Scientist: The surface our binder covers, on a bacterial RCK C-terminal domain-containing protein, is a largely hydrophobic patch of helix and strand with charged residues at its rim.

The target sequence is: MKPAVVDFIEFATRSGNLELQMEEIKVKGTSHIVDRSLDECGIRKEMGIIIVAIKRESGEMKFNPTSTSIIKQGDTLVAMGETKQLQALEDLVGV

The starting 63-residue minibinder is: SRPFRELYNAAKKLLKELGLDKPSDMRKLRRAGKEYEKAVKNGESEKTAWMDFVLAVLEIIAQ

In silico complex, binder last:
């Protein structure tokens, strides 16, 4: 684990007065987004959210997943964005 | 902006702490900072540019 990277992400979330939040969003195994890429889900382009890390079910944390990274069963998405956009992502992963 | 300058300095400190302070690493960081300033100057969302900068910093770290 790299605590300095986490500290930077937390600082970036709080600074700037941009009303950004960071949430961990668990992907259910029955979700329609399993086996799709971040790009195919419209996370960045349509929702305005960045995924700063993916925590695999194994416990491995991958910082800076690419737009082609594939969402897998049991992933937790560490997302940064506005409250409404993060709620929409939670809804997406629960269906 | 002053908040962005603080973010940029935090990113620079992070890279140095991780040993990613070679000229090529610092060039990537400077480029990312210029892209942020250009986007805001062109009237693009500061929120979007801010998040894009965060991603650019994480890209340098993921190498």
């Amino acid at each position: 684990m790299k605590p300095a990277v986490v500290d930077f992400i937390e600082f970036a979330t709080r600074s700037g007065n941009l009303e950004l939040q960071m949430e961990e969003i668990k992907v259910k195994g029955t979700s329609h987004i399993v086996d799709r890429s971040l790009d195919e889900c419209g996370i960045r382009k349509e929702m305005g959210i960045i995924i700063v890390a993916i925590k695999r079910e194994s416990g491995e944390m991958k910082f800076n997943p690419t737009s082609t990274s594939i969402i897998k069963q049991g992933d937790t998405l560490v997302a940064m964005g506005e409250t409404k956009q993060l709620q929409a992502l939670e809804d997406l992963v629960g269906v | 902006s002053r908040p962005f300058r603080e973010l940029y300095n935090a990113a620079k400190k992070l890279l140095k702490e991780l040993g990613l302070d070679k000229p090529s690493d610092m060039r990537k960081l400077r480029r990312a900072g210029k892209e942020y300033e250009k986007a805001v100057k062109n009237g693009e969302s500061e929120k979007t540019a801010w998040m894009d900068f965060v991603l650019a910093v994480l890209e340098i770290i993921a190498q």

How do they meet?

Colleague: The binder's first helix lies against the target helix bearing Phe8 and Phe11. Its third helix crosses target Ile50 and Met80, with salt bridges to Arg44 and Glu82. All structures and binding effects here are computed, not measured.

Scientist: The starting design is our current lead. Would you class p.Thr48Val as enhancing, neutral or detrimental for affinity?

Colleague: Neutral, by prediction, so the lead stays. Binder Thr48, on the third helix, only grazes target Arg44. Valine is similar in size, and its hydrogen bond to Arg44 comes through its backbone, with no evident benefit.

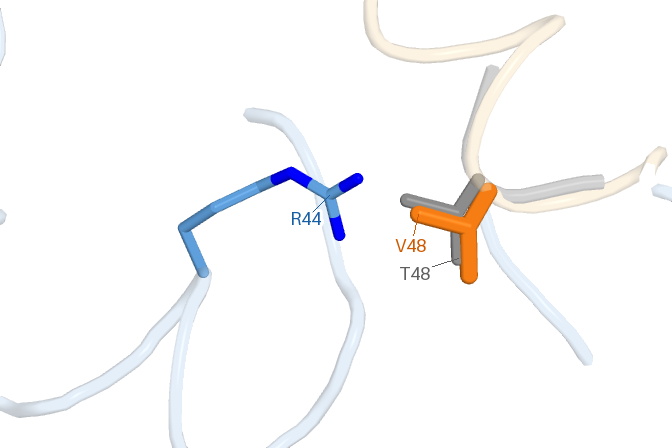
The p.Thr48Val swap beside target Arg44, with the old side chain gray, the new one orange and target residues blue. Dashes in these pictures mark polar contacts in a single prediction; the discussion ignores those that don't recur across predictions.

Scientist: How would p.Val54Ala change the interaction?

Colleague: It is predicted to weaken it greatly. Binder Val54, midway along the third helix, rests on target Ile50, whereas alanine only brushes Phe8 and Met80. Removing two methyl groups probably leaves a hollow in the hydrophobic interface.

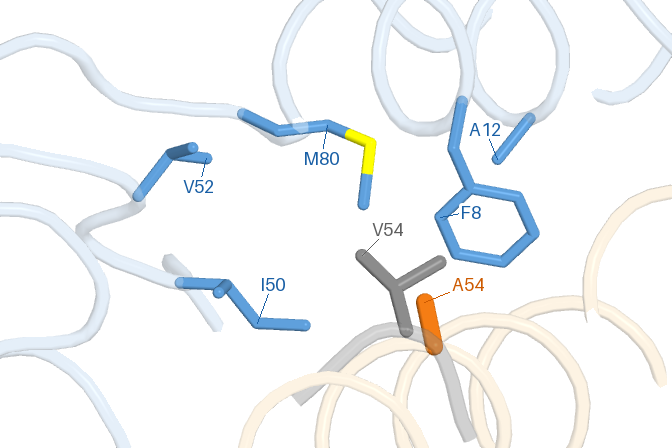
The p.Val54Ala swap among target Phe8, Ile50 and Met80.

Scientist: Is p.Leu58Arg likely to make the binder stickier?

Colleague: No, it is expected to be far less sticky. Binder Leu58 nestles against target Ile9, Val52 and Asn64. Arginine instead reaches Pro65 and hydrogen-bonds to the backbone there and at Ile51. Those bonds apparently cannot repay the lost packing and the cost of putting a charge in greasy surroundings.

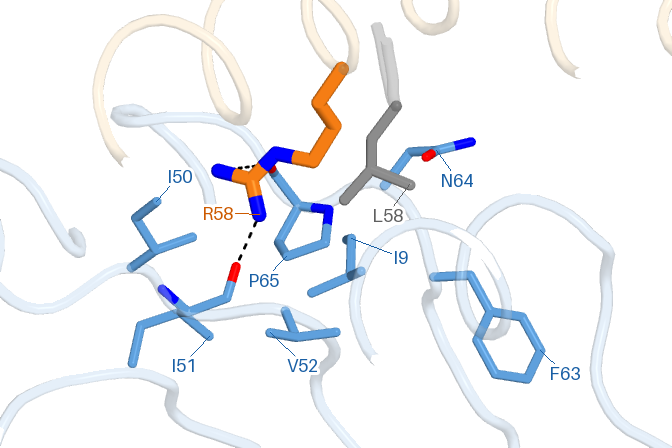
The p.Leu58Arg swap with target Ile9, Ile51, Val52, Asn64 and Pro65.

Scientist: Suppose I claim p.Glu6Tyr binds better than the current lead. Do you agree?

Colleague: I disagree; predicted binding is about equal, and Glu6 stays. At this first-helix position, both side chains only skim target Phe11, so the ring seems to find little to grip.

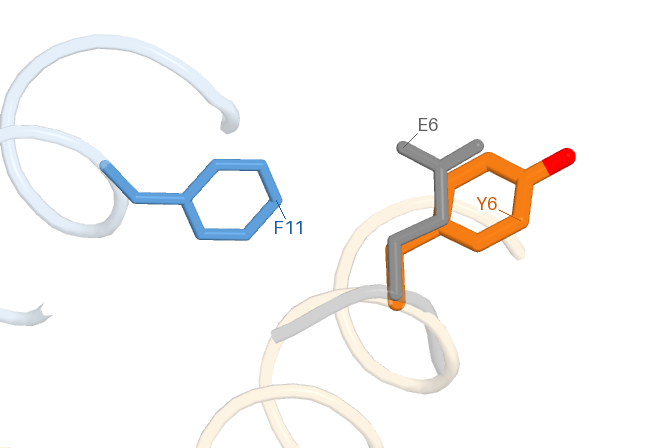
The p.Glu6Tyr swap near target Phe11.

Scientist: Does p.Ala11Phe + p.Trp50Tyr undermine what the lead does well?

Colleague: Yes, severely, in the predictions. Binder Tyr50 keeps tryptophan's hydrogen bond to the backbone of target Ala12, while trading Ser15 for Leu20. At binder position 11, alanine touched target Phe8; phenylalanine also covers target Phe11 and Ala12, and binder Leu7 loses all three. That suggests crowding, though either swap could be responsible.

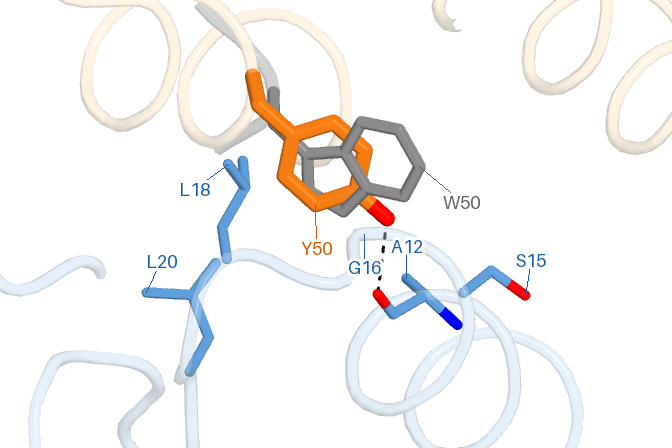
The p.Trp50Tyr swap with target Ala12, Ser15, Gly16, Leu18 and Leu20.

Scientist: How would you classify p.Leu55Asp + p.Leu58Ser?

Colleague: As detrimental to predicted affinity. Binder Asp55 stays on target Ile50 and adds a salt bridge to Arg44. Binder Ser58 gives up leucine's packing on target Ile9, Val52 and Asn64, leaving a hydrogen bond from its own backbone to Asn64. The polar gains probably fall short of the hydrophobic losses.

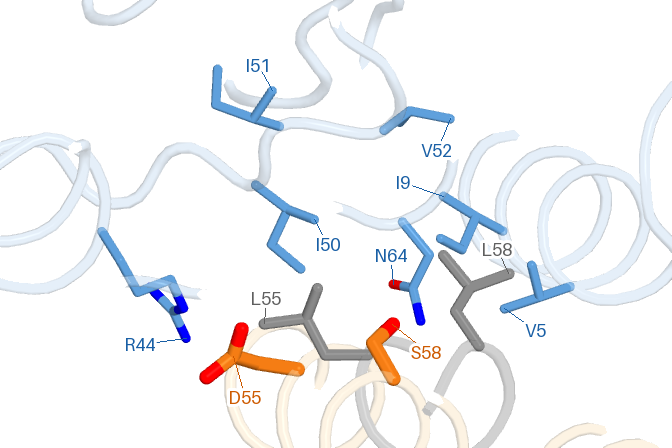
The p.Leu55Asp + p.Leu58Ser swaps with target Ile9, Arg44, Ile50, Val52 and Asn64.

Scientist: What would p.Thr48Leu do to the interaction?

Colleague: It is predicted to strengthen it, and this design becomes the current lead. Where threonine hardly reached target Arg44, leucine lies against both Arg44 and Gly48. Binder Val54 and Leu55 gain packing too, although some contacts with the target loop at Gly16 and Leu18 go. Leucine's extra reach may supply what valine could not.

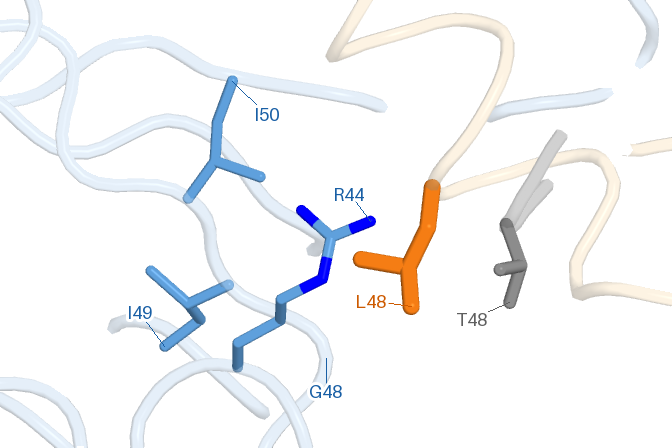
The p.Thr48Leu swap beside target Arg44 and Gly48.

Scientist: Would p.Ser1Asn + p.Ala11Gln make it stickier?

Colleague: No, much less sticky, by prediction. Binder position 1 makes no lasting contact either way. Gln11 extends beyond target Phe8 to Phe11, while binder Leu7 and Ala10 lose their hold on Phe8. Again a larger residue at 11 seems to displace its neighbours, though neither design isolates that swap.

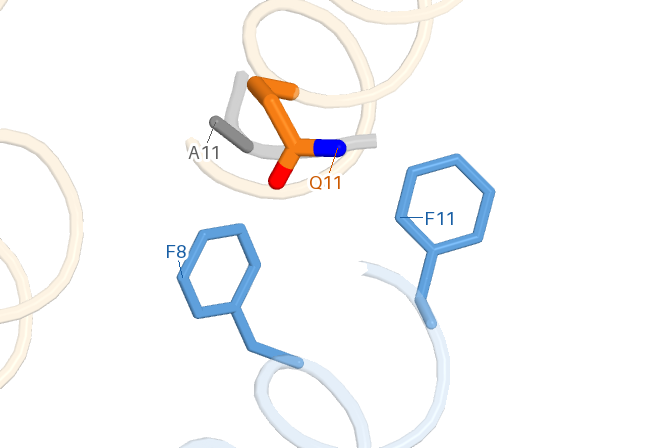
The p.Ala11Gln swap with target Phe8 and Phe11.

Scientist: Agree or disagree: p.Met51Lys is a better binder than the lead?

Colleague: Disagree; it is predicted to bind far worse. Binder Met51 sits among target Leu20, Ile50 and Met80. With lysine, the binder cannot be placed reliably, so its contacts are unknown. Burying a charge in that nonpolar pocket is the likely difficulty.

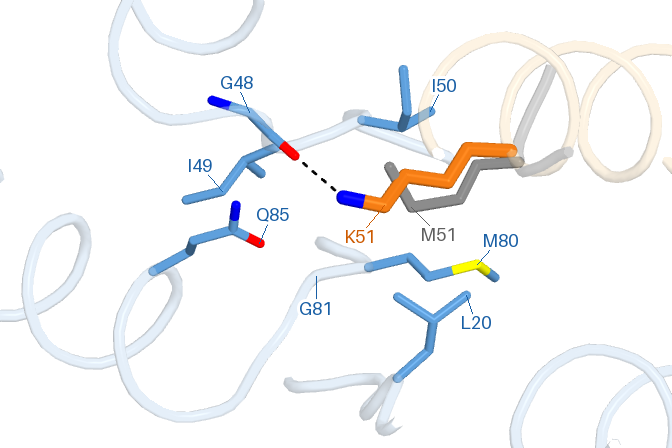
The p.Met51Lys swap with target Leu20, Ile50 and Met80.

Scientist: Does p.Glu17Val + p.Leu18Lys undercut the lead?

Colleague: Yes, modelled binding falls sharply. On the binder's first helix, Val17 settles onto target Ala4, which glutamate only grazed, but Lys18 loses leucine's light touch on target Lys2 and Val5. Binder Ile61 and Ala62 also lose contacts. Repulsion from target Lys2 is conceivable, but these modest changes don't fully explain the drop.

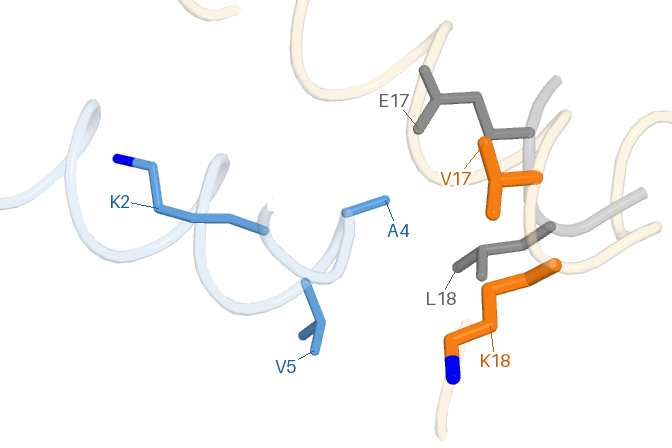
The p.Glu17Val + p.Leu18Lys swaps near target Lys2, Ala4 and Val5.

Scientist: Is p.Arg2Lys + p.Leu48Trp enhancing, neutral or detrimental?

Colleague: Detrimental, as computed. Binder position 2 has no stable contact before or after. Trp48 keeps target Arg44 and Gly48 and adds Lys45, and the earlier loop contacts return, but binder Val54 and Leu55 lose the packing that arrived with Leu48. The bulky ring may shift how the helix sits.

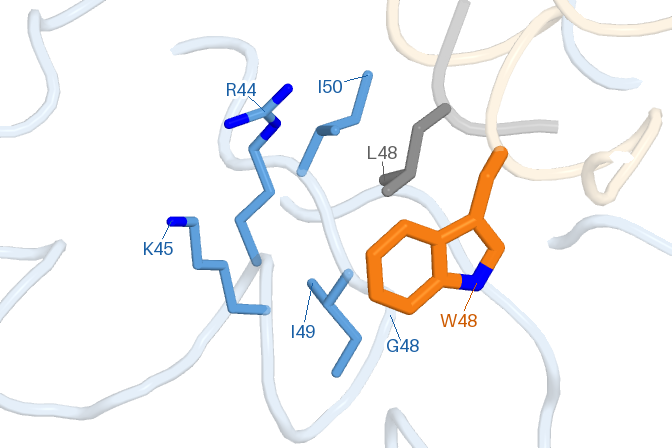
The p.Leu48Trp swap beside target Arg44, Lys45 and Gly48.

Scientist: How would p.Glu17Asp + p.Asp52Asn affect binding?

Colleague: It is expected to weaken it. The shorter binder Asp17 loses a faint contact with target Ala4. Uncharged Asn52 cannot keep aspartate's salt bridge to target Arg44, and binder Leu48 slips off Arg44 and Gly48. The missing charge is a plausible cause, though the swaps come together.

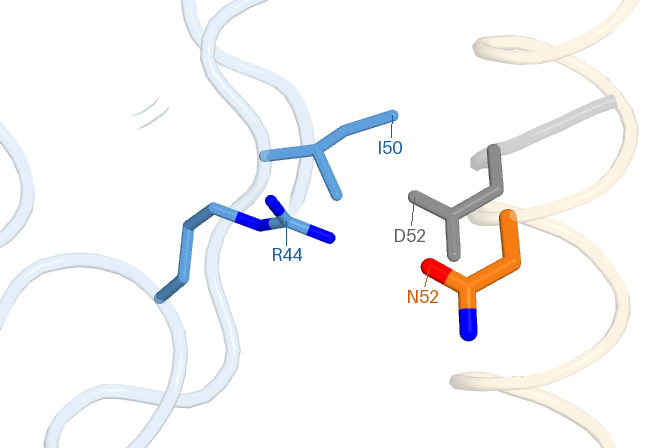
The p.Asp52Asn swap with target Arg44 and Ile50.

Scientist: Is p.Asp52Trp alone likely to be stickier?

Colleague: No, the prediction is less sticky. Tryptophan merely brushes target Lys45, the salt bridge disappears, and binder Leu48 again loses target Arg44. Both replacements fit the idea that Asp52 holds the arginine where leucine can lean on it.

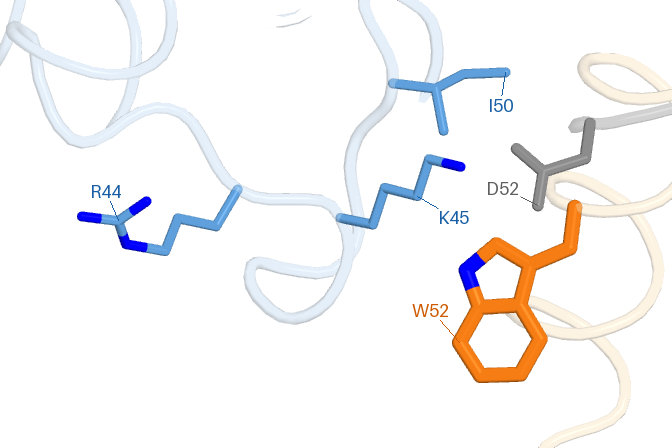
The p.Asp52Trp swap near target Arg44 and Lys45.

Scientist: Say I claim p.Asp25Leu + p.Leu55Thr beats the lead. Agreed?

Colleague: Agreed, it is predicted to bind better, and both swaps enter the current lead. Position 25, on the binder's second helix, has no persistent target contact with either residue. Binder Thr55 keeps target Val52 and Asn64 but releases Ile50 and Phe63. Meanwhile binder Leu48 reaches Ile50, and binder Glu17 and Leu18 settle on target Ala4 and Lys2. A smaller residue at 55 may allow closer seating, but the credit belongs to the pair.

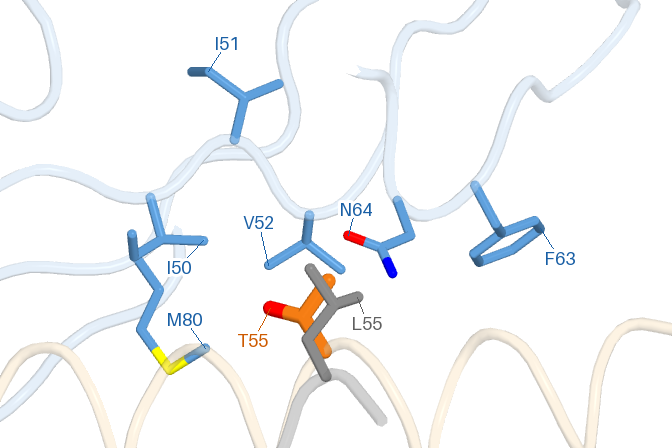
The p.Leu55Thr swap among target Ile50, Val52, Phe63 and Asn64.

Scientist: Does p.Glu6Lys + p.Ile61Val + p.Ala62Met undermine that design?

Colleague: No, it builds on it in the predictions and becomes the current lead. Binder Lys6 and Val61 touch target Phe11 and Val5, respectively, more lightly than their predecessors in the lead. Binder Met62 lies against target Phe63, as alanine did. Its longer side chain may cover the ring better, but the contacts don't clearly explain the gain.

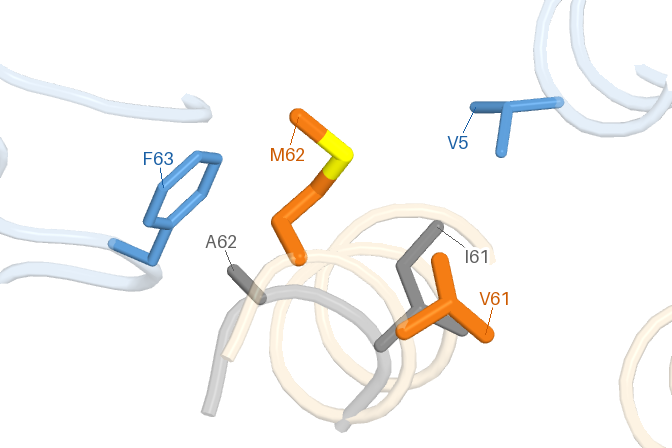
The p.Ile61Val + p.Ala62Met swaps with target Val5 and Phe63.

Scientist: Which class does p.Leu7Thr + p.Glu59Met fall into?

Colleague: Strongly detrimental to computed affinity. Binder Thr7 keeps target Phe8 and Ala12 but lacks leucine's contact with Phe11. Binder Met59 still rests on target Phe63 and Asn64, without glutamate's hydrogen bond to Asn64. Each helix gives something up, and either loss could matter.

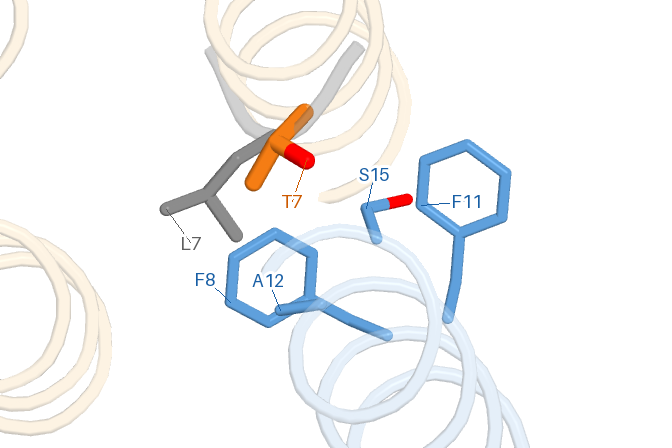
The p.Leu7Thr swap with target Phe8, Phe11 and Ala12.

Scientist: How would p.Leu7Gln + p.Thr55Ile + p.Glu59Arg alter the interaction?

Colleague: It is predicted to weaken it greatly, with no dependable arrangement of the complex. In the lead, binder Leu7 meets the target's aromatic helix face, while Thr55 and Glu59 share target Asn64. Polarity at 7, bulk at 55 or reversed charge at 59 might each disturb that fit.

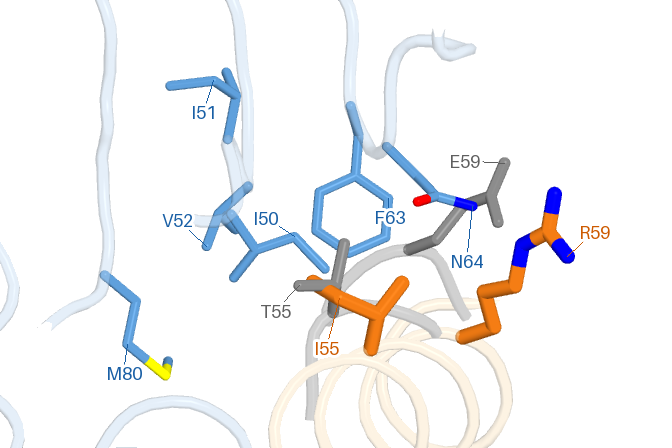
The p.Thr55Ile + p.Glu59Arg swaps with target Val52, Phe63 and Asn64.

Scientist: Is p.Leu14Tyr + p.Leu48Ser + p.Val57Ile likely to add stickiness?

Colleague: No, it is expected to be far less sticky, and its placement is too uncertain to read contacts from. In the lead, binder Leu14 and Val57 both meet target Phe8, where larger residues might clash. Serine is probably too short to replace binder Leu48 against target Arg44, Gly48 and Ile50. These effects can't be separated.

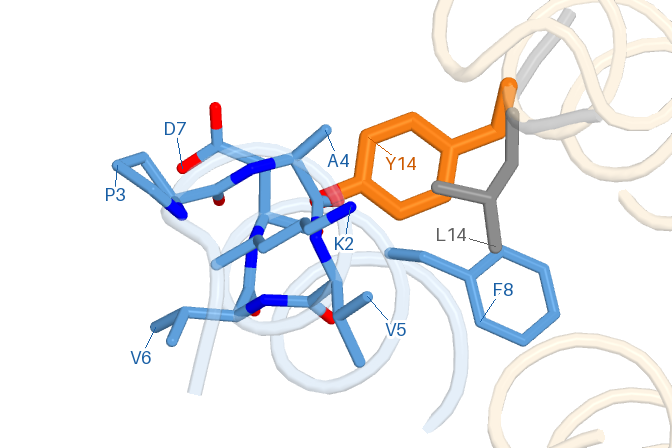
The p.Leu14Tyr swap, laid onto the earlier design's pose, near target Ala4, Val5 and Phe8.

Scientist: Which design comes out best overall?

Colleague: The one carrying p.Glu6Lys + p.Asp25Leu + p.Thr48Leu + p.Leu55Thr + p.Ile61Val + p.Ala62Met. It is predicted to bind far better than the start, with a confidently modelled interface.

Its sequence is: SRPFRKLYNAAKKLLKELGLDKPSLMRKLRRAGKEYEKAVKNGESEKLAWMDFVTAVLEIVMQ

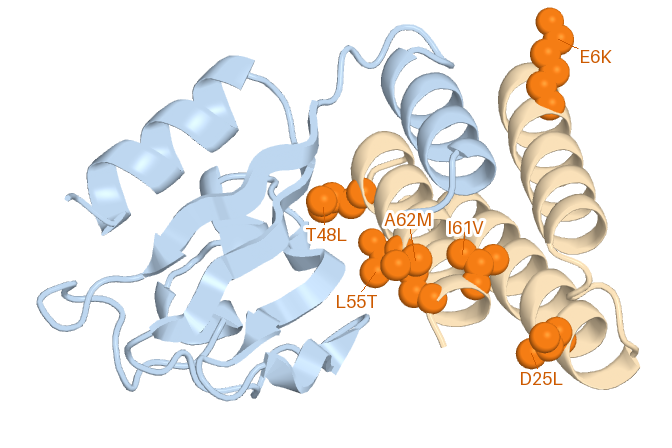
The final complex, with the target pale blue, the binder pale orange and side chains that differ from the start as orange spheres.

Scientist: So what does this target want from a binder?

Colleague: The predictions favor closely fitted hydrophobic side chains on two helices. On the binder's first, Leu7 and Leu14 flank small Ala10 and Ala11 around target Phe8. On its third, Met51, Val54 and Leu58 fill the nonpolar centre, Trp50 meets the target loop, and leucine at 48 reaches Arg44, Gly48 and Ile50.

At the rim, the favored design keeps polar partners: binder Asp52 with target Arg44, Lys47 with target Glu82, and Glu59 with target Asn64. Binder Thr55 and Met62 fit too, though each arrives with other swaps.

The predictions argue against charge at binder positions 51 and 58, shrinking 54, and removing the acid at 52. Less certainly, since those swaps come in combinations, they disfavor enlarging 11, making 7 polar, or putting tryptophan at 48.